Mutational analysis of a nanobody designed against mannose-6-phosphate isomerase

A loop aspartate, contacted through both its side chain and its backbone, marked the site on bacterial mannose-6-phosphate isomerase where a 118-residue nanobody (VHH) was modelled. All structures and binding effects described here were computed, not measured.

Target sequence: MIEKISLLPEADRLTEFWSQRVLAQGNGTLFKVAKGIGSTTWHRHDDQDETFLLLEGTLTVQLRDGDVELSPGDLLVIPRGVEHCPRADDEVKFLLVGPEITSTAAGGKPAWS

Starting nanobody: EVQLVESGGGLVQPGGSLTLSCAASGFTVSDADMAWYRQAPGKKRELVAGVTTKGKPYYMDSVKGRFTISRDNAKNSVYLQMNSLRAEDTAVYYCAAHIRDSDGEYYWGQGTLVTVSS

In silico complex, binder last:
């Protein structure tokens, strides 16, 4: 059955920060929603690019050579192998796009990882 | 040298209260996202509460209304007021910091044990 998915309502149902929930899959790519506040840890993904599409709030994606600030509607692709550290001063909601989950499907990326 | 030192853990009965303290040195707490995490035996470390550099507090759902995080810039400290404690709140509680503009990882304290038991 073909059904639309409303991203912000799905993000509103999340109970944990920095946790990815897979909503859809197409052309070998996963569409995952997450919410966040505070900071993650510095990390990288050697085997995939990671795409952020900001839905609500302001997300700062820290990079070793400078920060990128995202507003709703902004898209950012982090190439594989590039270290990054997302953070937010207020709650953010965003879509992640890529072929695999970069955090656990239910619990999100552990703070120590 | 960055250090985080937790204190205030102990044994408390269900329904009781405790205040955890985290004294920071080597950085200013308002320059960091400060958080409390906990780890119960056999479980993963989980976020409990945090406060952003701009002073915005946030909480996991199970502690909302019972726990209050606060930051005291003059004492360079962060506190977790825990009220209406339950057995499932038993854990080692860790203070954590992510310093803004730092290239480093999260900084962690040594932890303080909270036991909620009759």
């Amino acid at each position: 059955m073909i059904e639309k998915i409303s991203l912000l309502p799905e993000a509103d149902r999340l109970t944990e920060f920095w946790s990815q929930r897979v909503l859809a899959q197409g052309n070998g790519t996963l569409f995952k929603v997450a919410k966040g506040i505070g900071s993650t840890t510095w990390h990288r993904h050697d085997d995939q690019d990671e795409t952020f599409l900001l839905l609500e709030g302001t997300l700062t994606v820290q990079l070793r050579d400078g920060d990128v600030e995202l507003s709703p509607g902004d898209l950012l692709v982090i190439p594989r192998g590039v270290e990054h550290c997302p953070r937010a001063d207020d709650e953010v909601k965003f879509l992640l796009v890529g072929p695999e989950i970069t955090s656990t499907a239910a619990g999100g990326k552990p703070a120590w990882s | 040298e960055v250090q985080l030192v937790e204190s205030g853990g102990g044994l408390v009965q269900p329904g009781g209260s405790l205040t955890l303290s985290c004294a920071a040195s080597g950085f200013t707490v308002s320059d960091a996202d400060m958080a409390w995490y906990r780890q119960a035996p056999g479980k993963k470390r989980e976020l409990v509460a945090g406060v952003t550099t701009k002073g915005k507090p946030y909480y996991m759902d199970s502690v909302k209304g019972r726990f209050t995080i606060s930051r005291d810039n003059a004492k360079n400290s962060v506190y977790l007021q825990m009220n209406s404690l339950r057995a499932e709140d038993t854990a080692v509680y860790y203070c954590a910091a992510h310093i803004r503009d730092s290239d480093g990882e999260y900084y962690w304290g040594q932890g303080t044990l909270v036991t909620v038991s009759s």

Residues were numbered sequentially along each chain, not by an antibody scheme. The aspartate, target D89, faced the nanobody's CDR2 loop, while CDR1 lay against target G38 and S39 and CDR3 extended toward target T41, R64 and R87. Each variant was made by mutating the best nanobody so far, termed the parent sequence.

The K54R mutation replaced a CDR2 lysine that rested against target D89. With this change, engagement of the target was predicted to be impaired. The variant could not be placed reliably, so its contacts offered no explanation. Since the positive charge was conserved, the larger guanidinium group may have fitted poorly beside the loop.

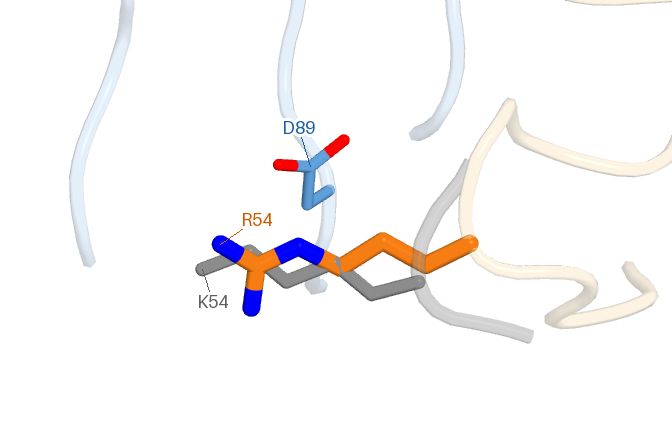
K54R beside target D89, with the old side chain in gray, the new one in orange and target residues in blue. Here and below, any dashes link polar atoms that lie close in one sampled model; the text goes by what most predictions agree on, which may be fewer bonds.

In D33R/T53I, the original D33 lay against target G38 and S39 and hydrogen-bonded to S39, close to the like charge of target D89, to which binder T53 was hydrogen-bonded. Relative to the parent sequence, computed binding deteriorated. No dependable pose emerged. Arginine might have eased the repulsion, but it is much longer than aspartate, and isoleucine lacks the threonine hydroxyl, so either mutation could have been responsible.

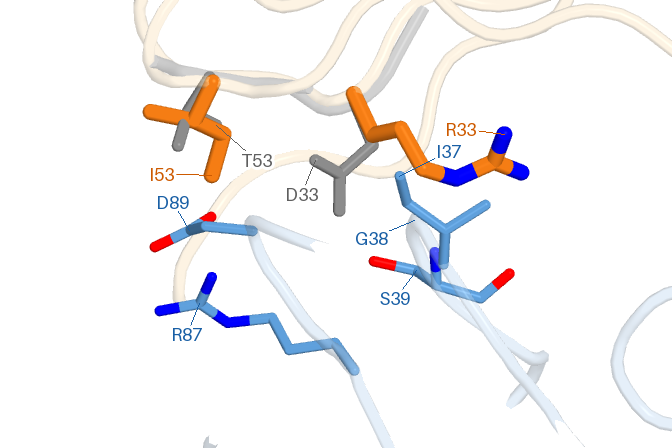
D33R/T53I overlaid on the parent pose, near target G38, S39, R87 and D89.

Y58R/R100K altered a CDR2 tyrosine that covered target F17, I37 and G38, and a CDR3 arginine that touched the similarly charged target R87. The variant was expected to fall short of the parent sequence in binding. Its orientation was uncertain, but a charged side chain plausibly suited the largely nonpolar patch less well than a ring, while lysine retained the positive charge at position 100.

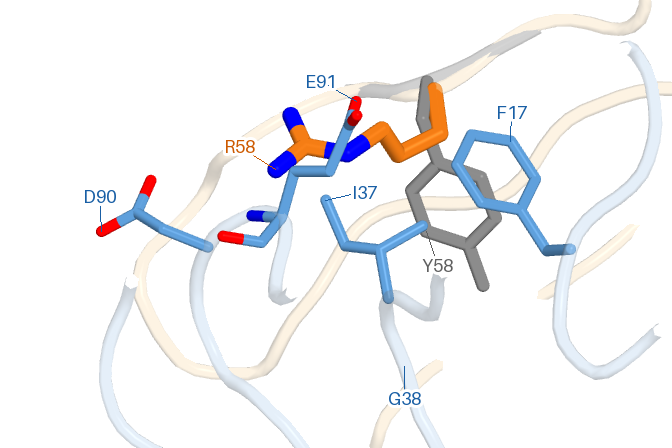
Y58R overlaid on the parent pose, near target F17, I37, G38, D90 and E91.

K56N/Y58V changed the same tyrosine together with K56, which formed a salt bridge with target D90. Once the binder took on these mutations, its modelled engagement weakened, and no clear interface remained. Valine is hydrophobic but may have been too short to cover target F17 and I37, although its effect could not be separated from that of K56N.

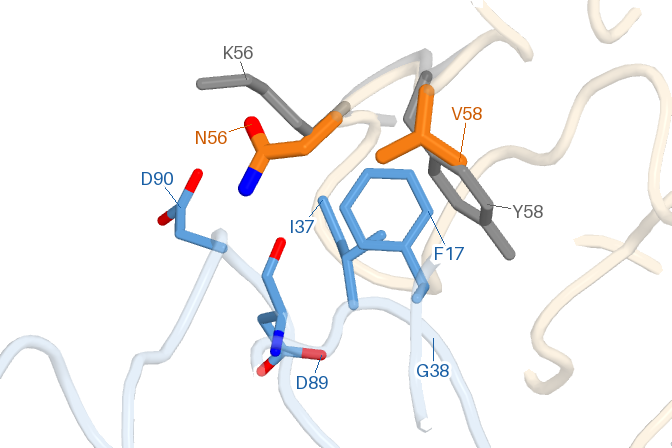
K56N/Y58V overlaid on the parent pose, near target F17, I37, D89 and D90.

D33N/D101P paired an amide replacement of the aspartate bonded to target S39 with a mutation at a CDR3 position that had no persistent target contact. Predicted binding declined relative to the parent sequence, and the new contacts could not be established. The charge of D33 may have been useful despite nearby target D89, or proline may have distorted CDR3.

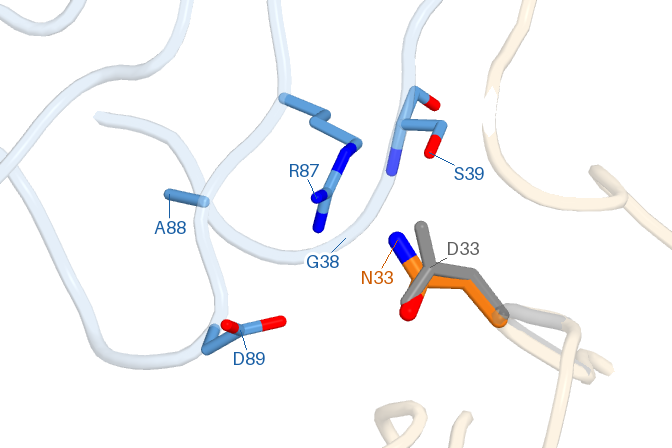
D33N overlaid on the parent pose, near target G38, S39, R87 and D89.

Y58L/Y106T replaced the tyrosine over target F17, I37 and G38 and a CDR3 tyrosine that leaned on target T41 and hydrogen-bonded to the S39 backbone. Given these mutations, the variant was expected to bind less well than the parent sequence. It adopted no convincing pose. Leucine kept nonpolar character without a flat ring, which may have been insufficient, but Y106T could also have contributed.

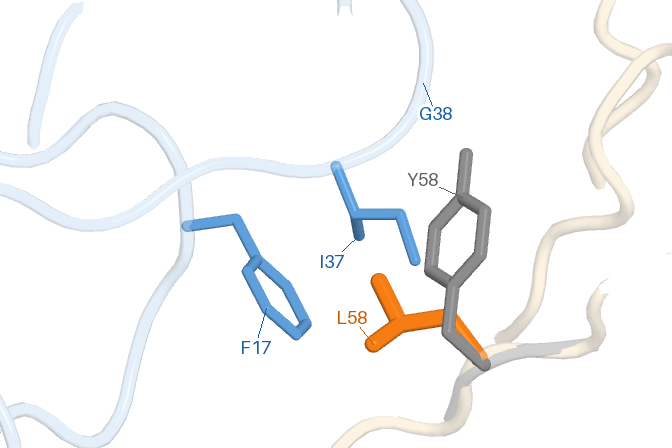
Y58L overlaid on the parent pose, near target F17, I37 and G38.

In Y58R/S102A, arginine again replaced the tyrosine on the target's nonpolar patch, now alongside mutation of a CDR3 serine without a steady contact. Engagement was predicted to suffer, and the binder's placement was unresolved. Because both variants carrying Y58R fared alike, that shared mutation was the likelier cause, though neither isolated it.

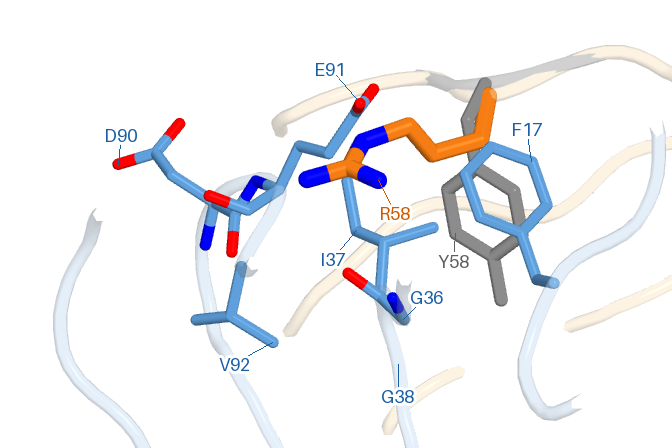
Y58R overlaid on the parent pose, near target F17, G36, I37, E91 and V92.

T52Y/E105M affected a CDR2 threonine that nestled against target I37 and D89 and hydrogen-bonded to the D89 backbone, plus a CDR3 glutamate that only grazed target W42. Compared with the parent sequence, computed binding worsened. No trustworthy complex was obtained. Tyrosine may have been too large for the space that threonine occupied, although an effect of E105M was not excluded.

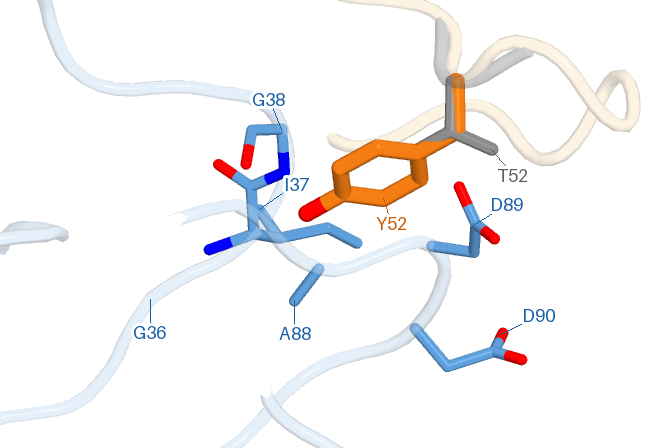
T52Y overlaid on the parent pose, near target I37, G38, A88 and D89.

Y58Q changed only the tyrosine lying across target F17, I37 and G38. This variant was expected to trail the parent sequence in binding. Although it could not be positioned with confidence, it showed that a mutation at this position alone could lower predicted binding. The broad aromatic face probably supplied packing that glutamine could not, a reading also consistent with the arginine, valine and leucine variants.

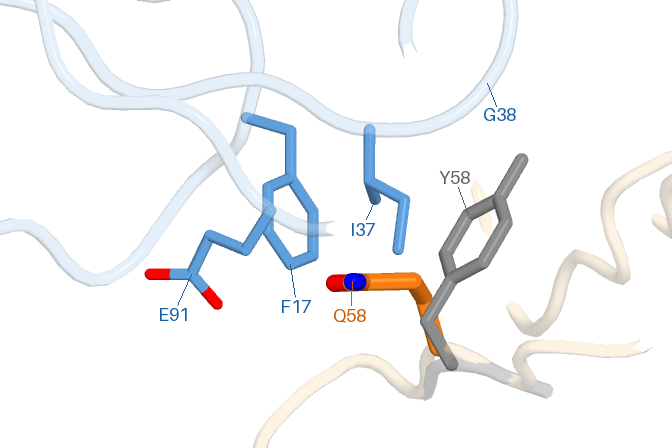
Y58Q overlaid on the parent pose, near target F17, I37, G38 and E91.

D103Y/G104L modified adjacent CDR3 residues. D103 held target R64 through a salt bridge and a backbone hydrogen bond, and G104 brushed target W42 and R64. With both mutations, modelled engagement was impaired, and the binding geometry was undetermined. Two bulky side chains may have crowded the loop, or the loop may have needed the flexibility of glycine.

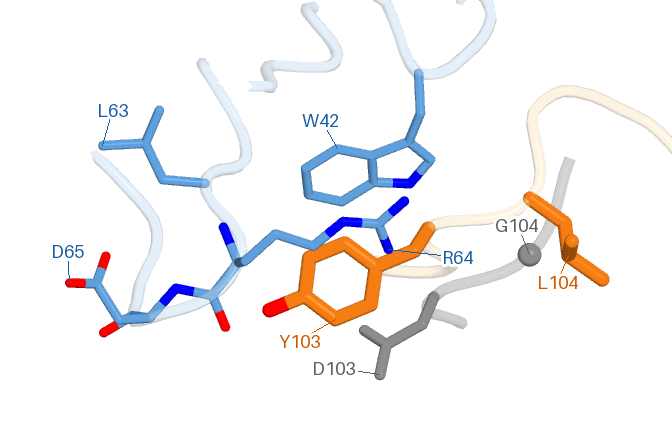
D103Y/G104L overlaid on the parent pose, near target W42, L63, R64 and D65.

Y106P replaced the tyrosine that contacted target T41 and hydrogen-bonded to the target S39 backbone. Relative to the parent sequence, still the starting design, predicted binding improved. Proline kept the T41 contact without that hydrogen bond. Elsewhere, binder H98 lost its hydrogen bond to target S39, while binder D33 gained a salt bridge with target R87. Proline restricts the backbone and may have settled CDR3 into a more favorable shape. Y106P was carried forward.

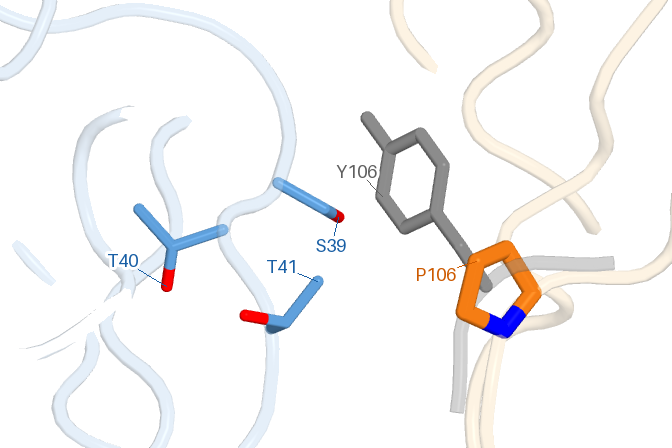
Y106P beside target S39, T40 and T41.

D33L changed an aspartate that now bridged to target R87, lay against G38 and S39, and hydrogen-bonded to both the side chain and backbone of S39, still near target D89. Given this mutation, the variant was expected to fall short of the new parent sequence. No reliable pose was found. Leucine's side chain can form neither hydrogen bonds nor salt bridges, suggesting that these interactions outweighed the nearby repulsion.

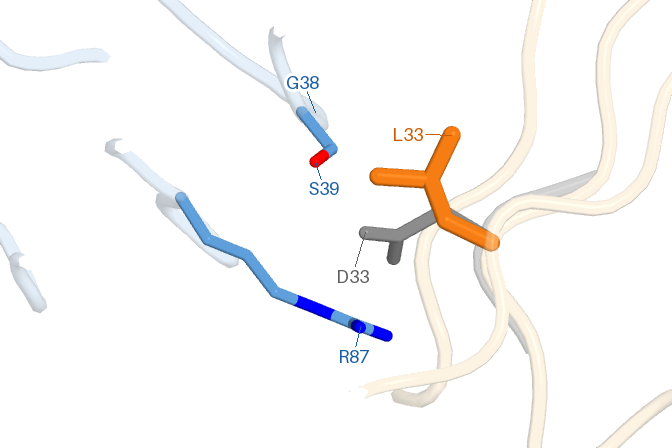
D33L beside target G38, S39 and R87.

T52G/Y58N altered the threonine set against target I37 and D89 and the tyrosine covering target F17, I37 and G38. When the binder took on this pair, engagement was predicted to be severely impaired. The interface could not be defined. Both side chains became smaller, which probably stripped much of the packing from around target I37.

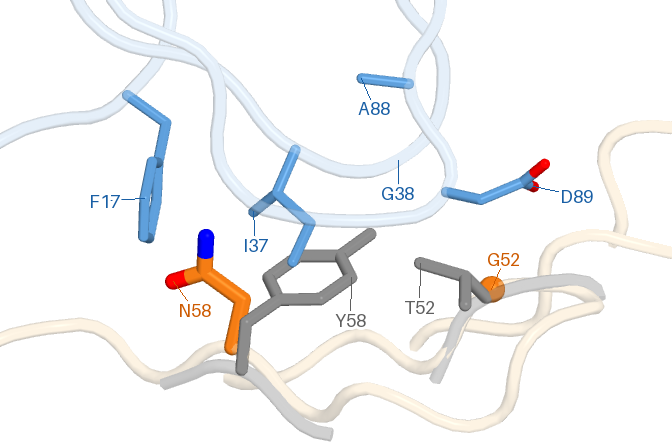
T52G/Y58N overlaid on the parent pose, near target F17, I37, G38 and D89.

K56H/Y58N combined the same tyrosine mutation with replacement of the lysine paired with target D90. Against the parent sequence, computed binding deteriorated sharply, and the variant had no well-supported orientation. Histidine is mostly uncharged at neutral pH, so a weaker interaction with D90 may have compounded the loss of the tyrosine ring.

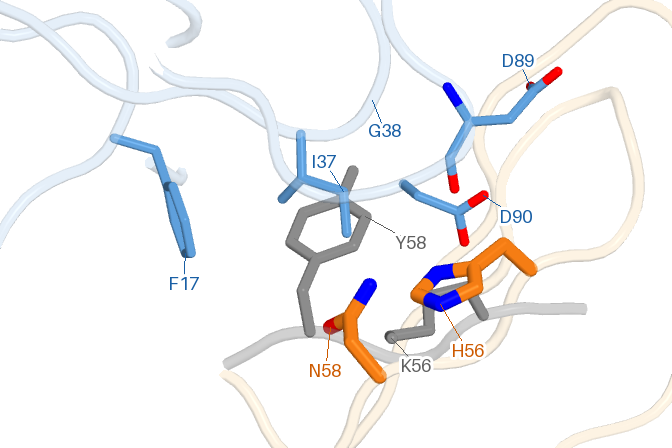
K56H/Y58N beside target F17, I37, G38, D89 and D90.

H98N/D103R changed two CDR3 residues. In the parent sequence, H98 touched target S39, and D103 made a backbone hydrogen bond to target R64. The variant was expected to surpass the parent sequence in binding. N98 stayed against S39, while R103 kept the backbone bond and added hydrogen bonds to the backbone of target L63 and R64. Arginine's long reach and hydrogen-bond donors may have suited those backbone carbonyls despite the positive charge of R64, but neither mutation was tested alone. Both were carried forward.

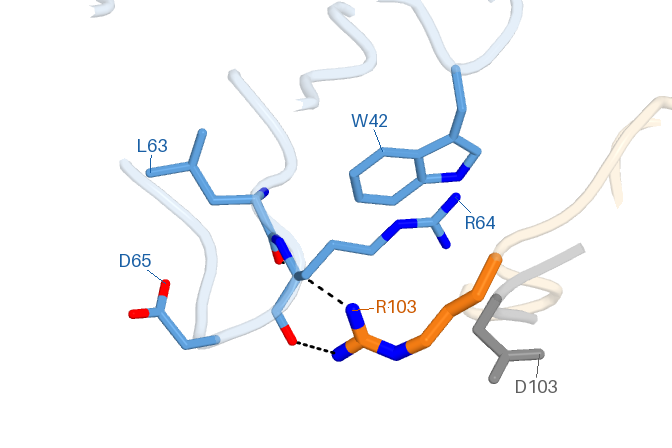
D103R beside target W42, L63, R64 and D65.

K56N/N98F replaced the lysine that formed the salt bridge with target D90 and the newly introduced asparagine against target S39. With these mutations, engagement was predicted to be enhanced. N56 hydrogen-bonded to target D90 and the D89 backbone, and F98 rested on S39. Binder D33 regained its bond to the target S39 backbone, and binder P106 its contact with target T41. Meanwhile, binder R103 lost its backbone bond to target R64, and binder W108 its contact with target W112.

The short amide may have fitted the acidic loop more closely, and phenylalanine may have filled more space beside S39, although their contributions were not separated. The result also suggested that valine had been the liability in K56N/Y58V. Both mutations joined the parent sequence.

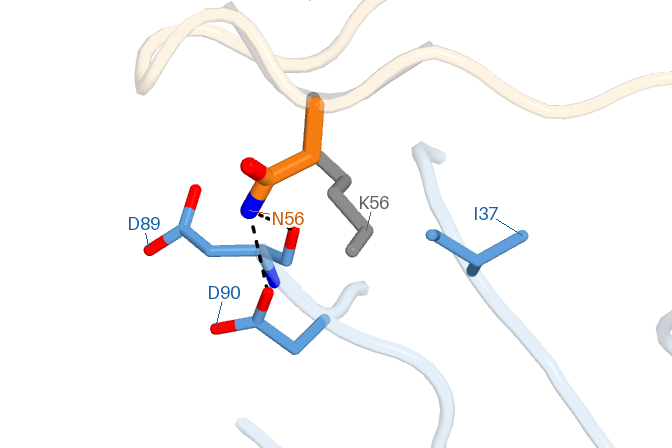
K56N beside target I37, D89 and D90.

D33W/T52R replaced the aspartate bonded to target S39 and R87 and the threonine that touched target I37 and bonded to the D89 backbone. Relative to the parent sequence, predicted binding fell steeply. No credible arrangement of the complex emerged. Large side chains at two closely fitted positions probably caused crowding as well as disrupting their polar contacts, and the pair was not retained.

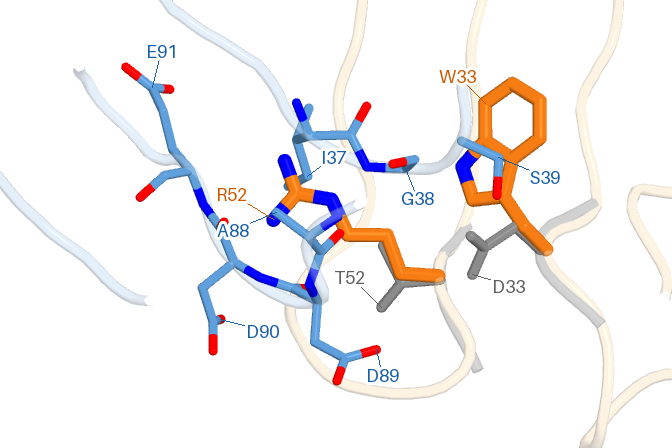
D33W/T52R overlaid on the parent pose, near target I37, G38, S39, D89 and D90.

The best design overall carried K56N/H98F/D103R/Y106P. It was predicted to bind far better than the starting nanobody, and its interface was modelled with moderate confidence.

Final nanobody: EVQLVESGGGLVQPGGSLTLSCAASGFTVSDADMAWYRQAPGKKRELVAGVTTKGNPYYMDSVKGRFTISRDNAKNSVYLQMNSLRAEDTAVYYCAAFIRDSRGEPYWGQGTLVTVSS

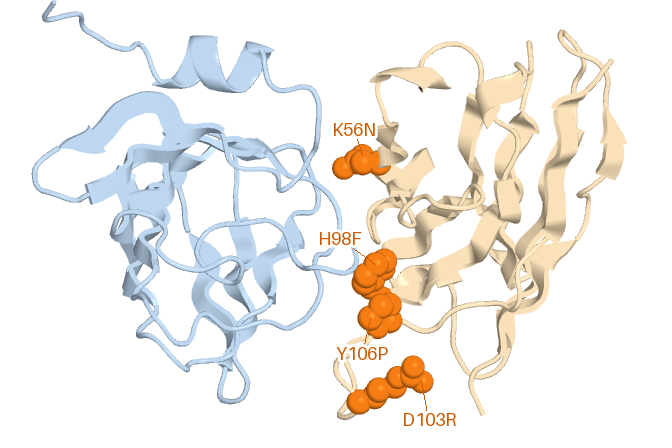
The final complex, with the target in pale blue, the binder in pale orange and side chains that differ from the start as orange spheres.

Taken together, the predictions favored compact polar side chains around target S39 and the D89 and D90 loop. Binder D33 bonded to target S39 and R87, binder T52 and T53 to target D89, and binder N56 to target D89 and D90. Lysine was preferred over arginine at binder position 54. Beside this polar network, the target's F17, I37 and G38 patch favored tyrosine at position 58, although no other aromatic residue was tried there.

In CDR3, the predictions favored proline at position 106 against target T41 and, as parts of paired mutations, phenylalanine at 98 and arginine at 103. R103 had no steady contact in the final model, so its role remained uncertain. At the periphery, binder R100 hydrogen-bonded to target Q62 and formed a salt bridge with target D67, and framework D61 touched target T15. The changes to avoid, on these predictions, were replacing D33 or removing the ring of Y58 and, on the evidence of paired mutations only, greatly enlarging or shrinking T52 or installing bulky hydrophobic residues at both 103 and 104.